Researcher: The target is an Imm42 family immunity protein from Dyella: MLVGNKNKFAVHIDVKGIHDGWVFGTYIFWVNGASIGDENDDSVDLKGCWNWMRDFVESSMNRYEPGLYEMDKVQAYIYLAASVLPREMSFGFAEEIYSDTYERFHVSHIGMSSFDRVTLLMLTNEQGMERLVWREGDGDIQDAYLGAGQLESVFADAVRLLEDTMVSAGDKIR

The starting nanobody, numbered sequentially rather than by an antibody scheme, is: EVQLVESGGGLVQAGGSLRLSCVASGIISDGRPMAWYRQPPGNERDWVATILGDLAAYADSVKGRFTVSRDNAKNTLYLQMNSLEPEDTATYYCWDQPSRIWGQGTLVTVSS

The predicted pose of the binder on its target:
Amino acid sequence: MLVGNKNKFAVHIDVKGIHDGWVFGTYIFWVNGASIGDENDDSVDLKGCWNWMRDFVESSMNRYEPGLYEMDKVQAYIYLAASVLPREMSFGFAEEIYSDTYERFHVSHIGMSSFDRVTLLMLTNEQGMERLVWREGDGDIQDAYLGAGQLESVFADAVRLLEDTMVSAGDKIR
Amino acid sequence: EVQLVESGGGLVQAGGSLRLSCVASGIISDGRPMAWYRQPPGNERDWVATILGDLAAYADSVKGRFTVSRDNAKNTLYLQMNSLEPEDTATYYCWDQPSRIWGQGTLVTVSS
Repeated sequence: MLVGNKNKFAVHIDVKGIHDGWVFGTYIFWVNGASIGDENDDSVDLKGCWNWMRDFVESSMNRYEPGLYEMDKVQAYIYLAASVLPREMSFGFAEEIYSDTYERFHVSHIGMSSFDRVTLLMLTNEQGMERLVWREGDGDIQDAYLGAGQLESVFADAVRLLEDTMVSAGDKIR
Repeated sequence: EVQLVESGGGLVQAGGSLRLSCVASGIISDGRPMAWYRQPPGNERDWVATILGDLAAYADSVKGRFTVSRDNAKNTLYLQMNSLEPEDTATYYCWDQPSRIWGQGTLVTVSS
């Protein structure tokens, strides 16, 4: 199933099977006509993805910082992503101190295994217009501009459609 | 705590080159994001370049002329500045993102 607009933002889910209460398949995004995530991973935990999208929609995170929305995409990526990388810096020295970890800008643990090689950031301007900044593997830094609440709206619709599919197959929904 | 000391600034003719150095007192690595900023006389501090591992980003005004690099064995960040213009005249600062510490700056003056 495809939820949203591939030329802006969409969630693309293909249910491959259900086994002992586990729902599996493919789980990727489309942003500006390009796919994000491993479409060849057909054993993604879709119940986990359903929970993740629901929690994302229900969470209230402040993804605004003055000047950030206007940054160069690589500058913004480095500015926001670096706080989660420096665990190697703690060997033999005082634990590294960050004043802000920028975790609120990270869209982390997406879709379990299909996004293992993806770093995705979301940031907003004062009006709540959304900007995605991401890197997949060692690829180039990408960005895209979305409307206010667009990502959350697509996830909310995907949650309903995936829930209907799981209920029709006799699966439990928590 | 990280302390940063910039050097390599000076007077140079337009079209010339300089290499700035920023020596860190603490350990730095490829996983540690660092940047160069500059403050032109009478103006605010402007972003110049940022580095993290294999990633580098540059302000549009310096793309193709400036290169940021690092030597982790020497705990040193570099800024190679080529084809310098009078508009590049500024105090250049090294910035360590995790600690948010600035160096004291080094003055670059580009004469016409």

Modeller: Every structure and outcome here is a computed prediction, with no laboratory measurement behind it.

Researcher: What does L52W, in the binder's CDR2, do in the first round?

Modeller: Predicted binding is stronger. Leucine rests against I78 and A82 on a target helix. Tryptophan keeps both and also reaches the target's Y77, A81 and L85, so its broad ring probably covers more of this hydrophobic surface. The W52 design becomes the baseline.

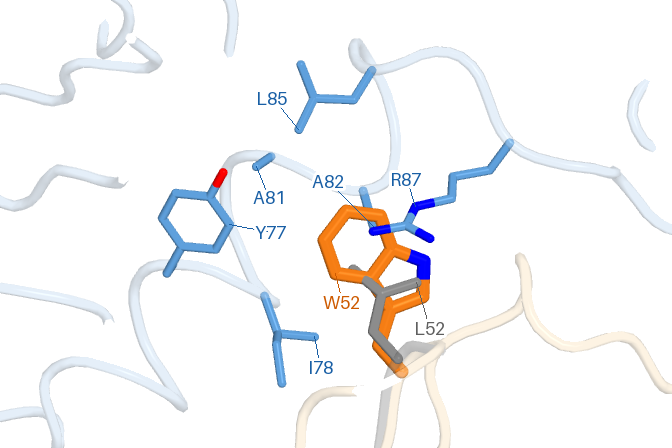
L52W, with the old side chain gray, the new one orange, and target residues Y77, I78, A81, A82, L85 and R87 blue. The close-ups each come from a single predicted structure, whose polar contacts are dashed; the discussion ignores those that don't recur across predictions.

Researcher: What about G26S in CDR1?

Modeller: Predicted binding is about the same. Glycine only grazes the target's F91, and serine makes no lasting contact, which suggests that little depends on that touch. The baseline keeps glycine.

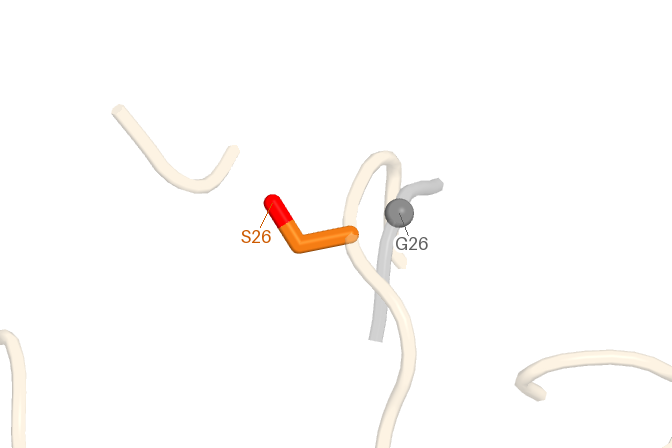
G26S, with no target residue near enough to draw.

Researcher: How does L55Y in CDR2 fare?

Modeller: It is a far poorer predicted binder. Leucine nestles among the target's Y77, I78, R135 and I141. With tyrosine, the nanobody cannot be placed reliably, so its contacts are unknown. A larger, rigid ring may not fit the space that leucine fills. L55 stays.

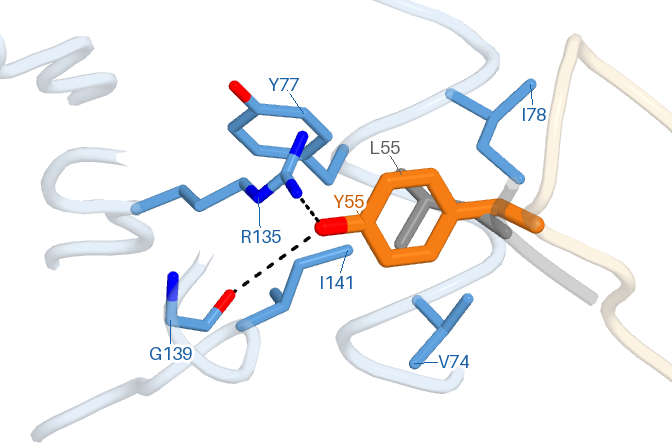
L55Y beside target residues V74, Y77, I78, R135 and I141.

Researcher: And W52Y, exchanging one aromatic side chain for another?

Modeller: That is predicted to impair binding. Tyrosine retains only I78 from the target patch that tryptophan covers. The binder also shifts, and its K63 loses a salt bridge to the target's D72. Aromatic character alone seems insufficient without the breadth of tryptophan, which is kept.

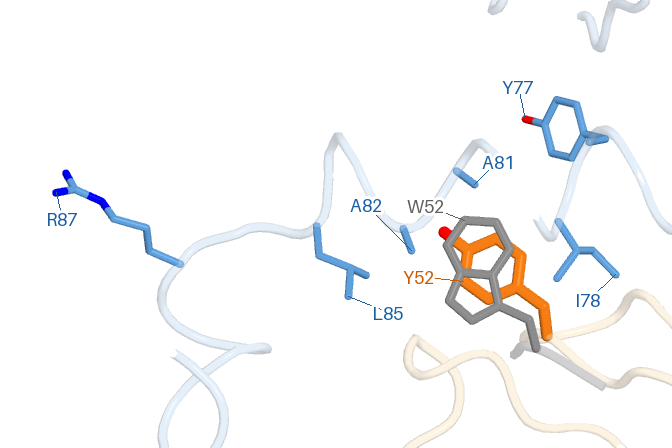
W52Y facing target residues Y77, I78, A81, A82 and L85.

Researcher: What happens with R32K in CDR1 and A56S in CDR2 together?

Modeller: The pair leaves predicted binding essentially unchanged. Lysine loses arginine's faint touch on the target's F91, while serine brushes the target's V74 just as alanine does. The binder's P33 gains contact with the target's I78, with no evident net benefit. Neither change is carried forward.

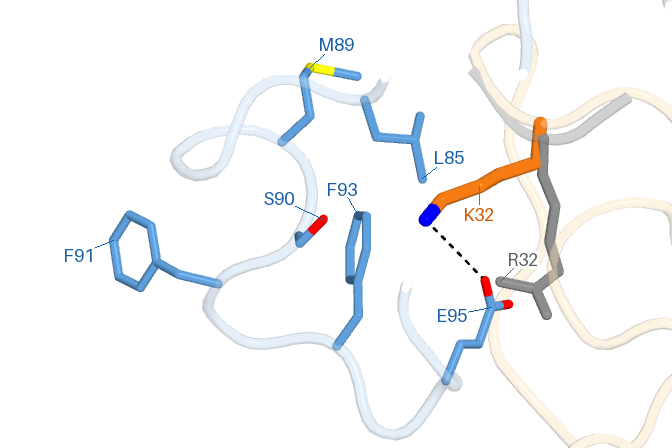
R32K near target residues M89, F91, F93 and E95.

Researcher: Suppose W52L is combined with Q97L in CDR3?

Modeller: By the model, that design is much less likely to bind, and no dependable pose emerges. It gives up tryptophan's broad coverage along with a glutamine that lies against the target's Y79 and hydrogen-bonds to its backbone. A leucine side chain cannot form that bond. Both losses may matter, but Q97L is not tested alone. The baseline stands.

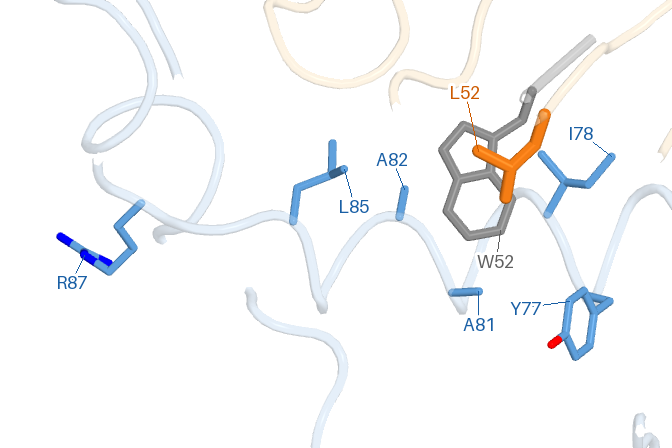
W52L opposite target residues Y77, I78, A81, A82 and L85.

Researcher: What is the effect of D54E in CDR2?

Modeller: It is about as good a predicted binder as the baseline. Aspartate and glutamate each form a salt bridge with R135 on a target strand, so the pairing appears to tolerate a longer side chain. D54 remains.

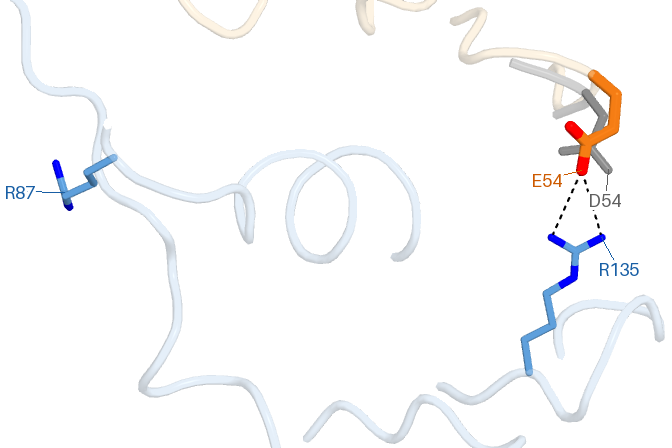
D54E with target residues R87 and R135.

Researcher: And L55I, next door?

Modeller: Predicted binding is weaker. Isoleucine keeps the target's I78 and I141 and picks up V74, but loses Y77 and R135. The binder's P33 also gains contact with the target's I78. Since the two side chains match in size, branching nearer the backbone probably suits this site less well. Leucine is retained.

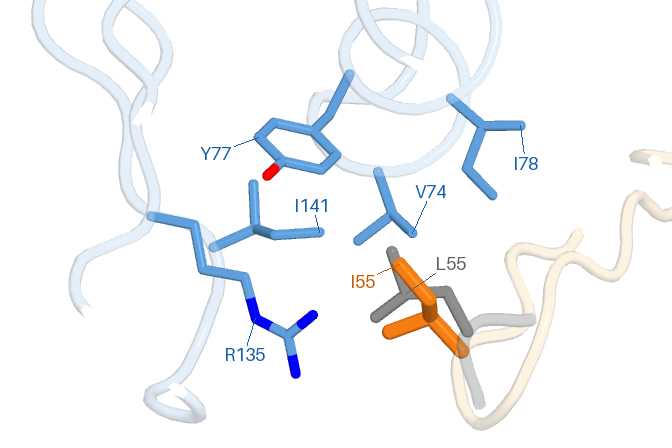
L55I among target residues V74, Y77, I78, R135 and I141.

Researcher: How about G31K in CDR1 with R100A in CDR3?

Modeller: Together they are predicted to impair binding. Position 31 trades glancing contacts with the target's R87 and M89 for one with L85, and alanine loses arginine's hydrogen bond to the target's Y102. The binder moves, its R32 meeting the target's F93 and its P98 leaving the target's Y98. The missing hydrogen bond is a plausible cause, though the changes are not separated. Both are dropped.

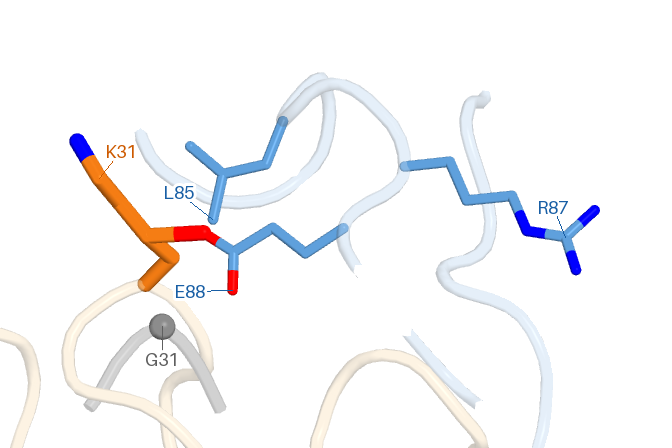
G31K near target residues L85, R87 and E88.

Researcher: What does T50K in CDR2 do?

Modeller: Predicted binding is far weaker, and the model finds no convincing arrangement for the complex. Threonine sits against the target's I78. A long, charged lysine is probably hard to accommodate beside that hydrophobic side chain. T50 stays.

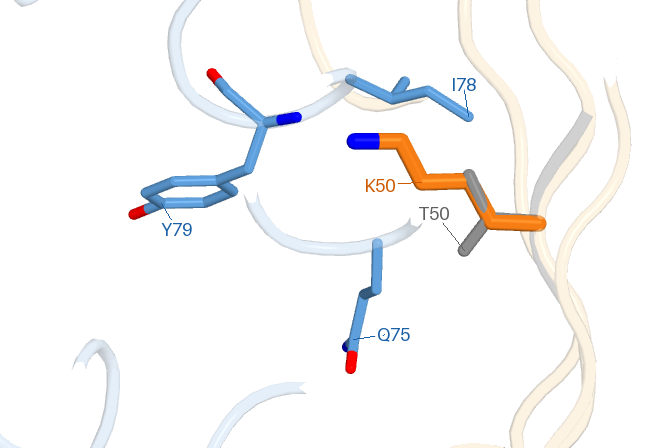
T50K, overlaid on the earlier design's pose, with target residues Q75, I78 and Y79.

Researcher: And T50R paired with R100N?

Modeller: This is a much poorer predicted binder. Arginine at 50 still meets the target's I78 and adds Q75, but asparagine at 100 loses the bond to the target's Y102. The pose shifts, separating the binder's framework W47 from the target's D72, and the binder's P98 from the target's Y98. Crowding at 50 would fit the lysine result, although either change could contribute. Neither is kept.

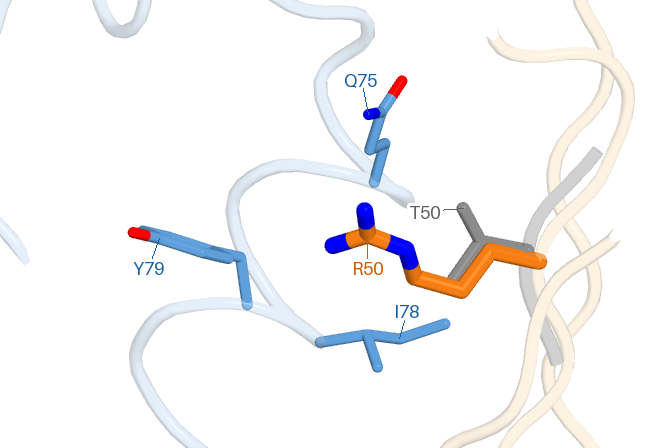
T50R beside target residues Q75, I78 and Y79.

Researcher: What comes of S29R and G31R, both in CDR1?

Modeller: There is no appreciable change in predicted binding. Position 29 loses its light touch on the target's E88 and M89, while R31 settles against M89, which glycine only skims. Closer contact with this target loop brings no apparent net gain, so the baseline holds.

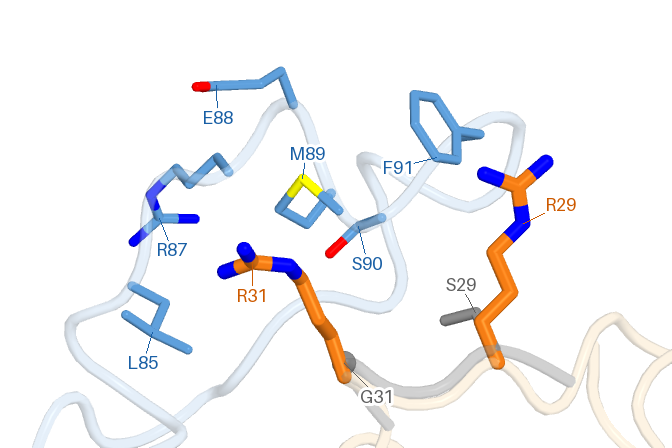
S29R and G31R alongside target residues R87, E88, M89, S90 and F91.

Researcher: How does L55F compare with the baseline?

Modeller: It is predicted to impair binding severely. Phenylalanine keeps the target's I78, R135 and I141 but loses Y77. Nearby, the binder's W52, D54 and A57 lose their respective contacts with the target's L85, R135 and Q75. Gains by the binder's W95 on target Y79 and its Q97 on the target's I78 backbone do not compensate. The ring seems to disturb the fit of CDR2, and L55 remains.

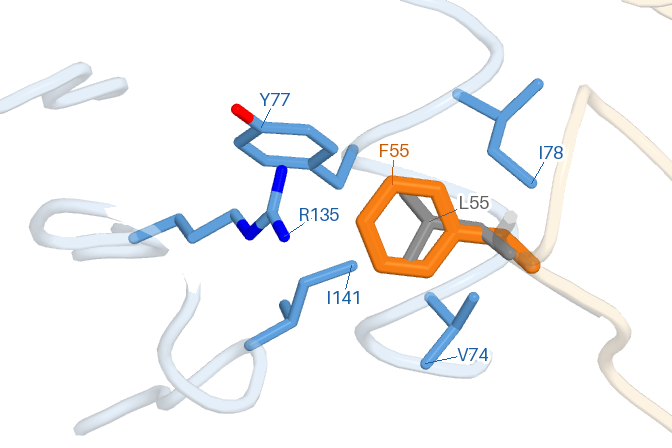
L55F amid target residues V74, Y77, I78, R135 and I141.

Researcher: What about W52I?

Modeller: The design is far less likely to bind, by the model, and has no trustworthy pose. Isoleucine is hydrophobic, but presumably too compact to span the target surface from Y77 to L85 as tryptophan does. W52 is kept.

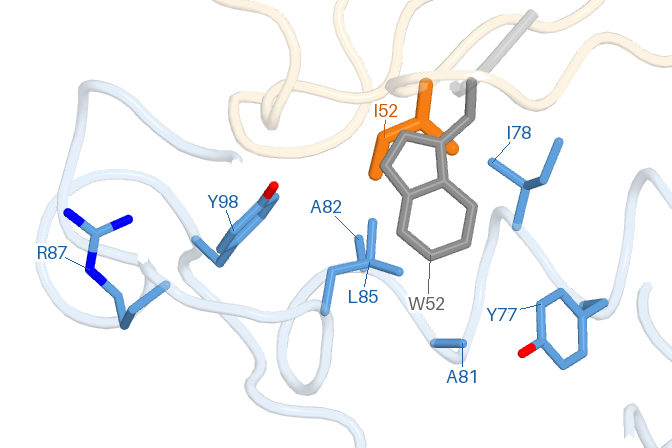
W52I with target residues Y77, I78, A81, A82, L85 and Y98.

Researcher: And W52L together with P98D in CDR3?

Modeller: Predicted binding is much weaker. Leucine contacts only the target's I78, while aspartate exchanges proline's packing against the target's Y98 for a salt bridge to its R87. The first round suggests that losing tryptophan explains some of the drop, but aspartate's own effect is unknown. Both changes are discarded.

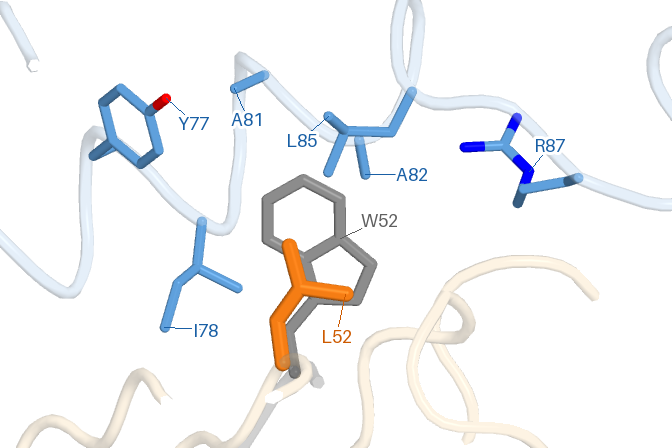
W52L next to target residues Y77, I78, A81, A82, L85 and R87.

Researcher: What happens with G26I in CDR1 and A56I in CDR2?

Modeller: The pair is predicted to improve binding. Their own contacts do not explain why: I26 loses glycine's faint touch on the target's F91, and I56, like alanine, only brushes the target's V74. Elsewhere, the binder's W95 gains packing against the target's Y79, and its Q97 gains a hydrogen bond to the target's I78 backbone. The binder's A57 leaves the target's Q75, and its K63 loses the salt bridge to the target's D72. The benefit may be indirect, and neither change can be credited alone. Both enter the baseline.

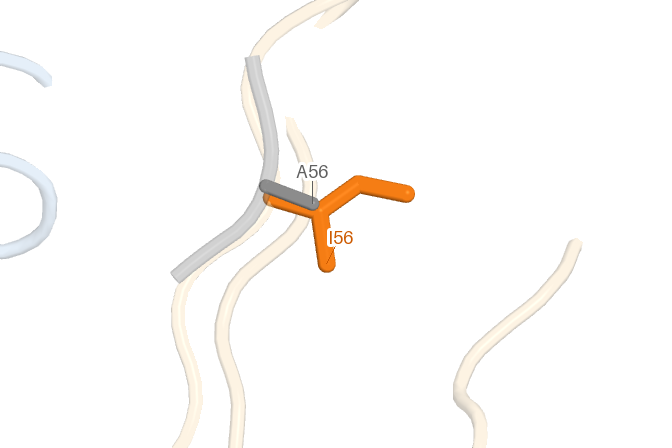
A56I, with no target residue close enough to show.

Researcher: How do P33R in CDR1 and D54Q in CDR2 fare?

Modeller: They make a far poorer predicted binder, with no reliable placement on the target. In the baseline, proline lies against the target's A82 and aspartate pairs with the target's R135. Arginine may crowd the helix, and neutral glutamine cannot form a salt bridge, so either could be responsible. Neither is adopted.

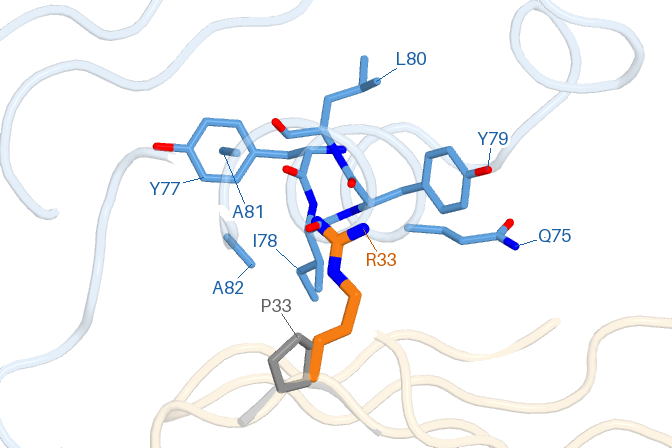
P33R, superimposed on the earlier design's pose, with target residues Q75 and Y77 through A82.

Researcher: What does P98W in CDR3 do?

Modeller: It is predicted to impair binding greatly. Proline rests on the target's Y98. Tryptophan instead lies against the target's L85, P86 and M89, hydrogen-bonds to the backbone of its A82, and makes a backbone hydrogen bond to its Y98. The binder shifts, its Q97 bonding to target S83 and its R100 meeting target Y98. However, its W52 loses target L85, and its D54 approaches the like-charged target D138. The disturbed fit and repulsion may outweigh the added contacts. Proline stays.

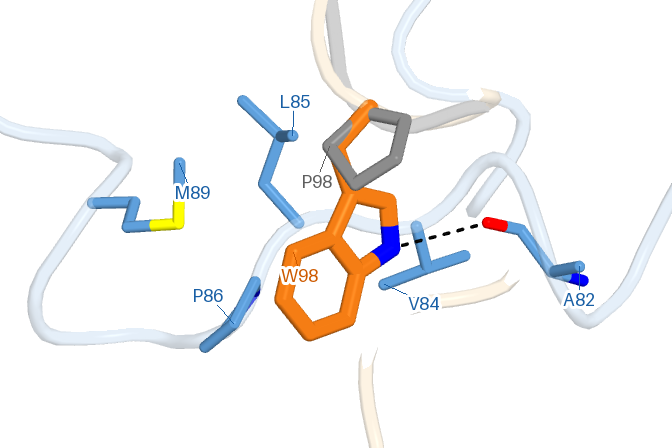
P98W, with the old binder overlaid on the new pose, beside target residues A82, V84, L85, P86 and M89.

Researcher: Which design is best overall?

Modeller: The one carrying G26I, L52W and A56I. Its predicted binding is far stronger than the starting design's, and its modelled interface is moderately confident. Its sequence is: EVQLVESGGGLVQAGGSLRLSCVASIIISDGRPMAWYRQPPGNERDWVATIWGDLIAYADSVKGRFTVSRDNAKNTLYLQMNSLEPEDTATYYCWDQPSRIWGQGTLVTVSS

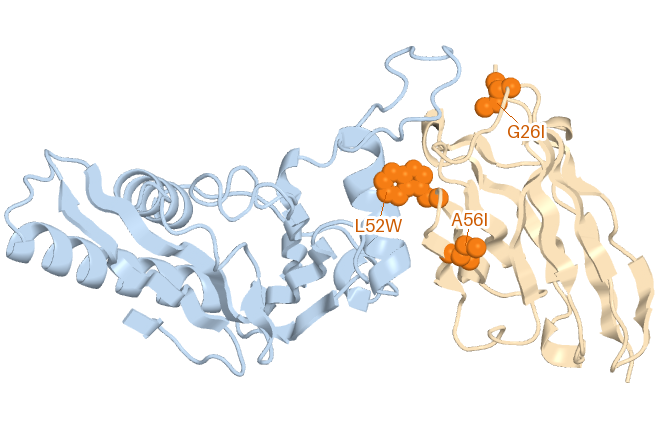
The final complex, with the target pale blue, the binder pale orange and the side chains changed from the start as orange spheres.

Researcher: So what does this target want from a binder?

Modeller: The predictions favor closely fitted hydrophobic coverage of the target's helical surface around I78 and A82, largely from CDR2. The clearest preferences in the binder are broad tryptophan at 52, leucine at 55 and compact threonine over a long, positively charged residue at 50. They also favor I26 and I56 as a pair, for uncertain reasons.

Around that core, either acidic side chain at binder position 54 pairs with the target's R135. The binder's P33 rests on target A82, and its W47 on target D72 and Q75. In CDR3, W95 and Q97 engage the target's Y79, P98 meets its Y98, and R100 hydrogen-bonds to its Y102. Support for keeping P33, Q97 and R100 comes from combined changes, while W47 and W95 are untested.

The predictions argue against smaller side chains at 52, aromatic rings or isoleucine at 55, and tryptophan at 98. They favor preserving the fit on the helix over adding loop contacts that displace it.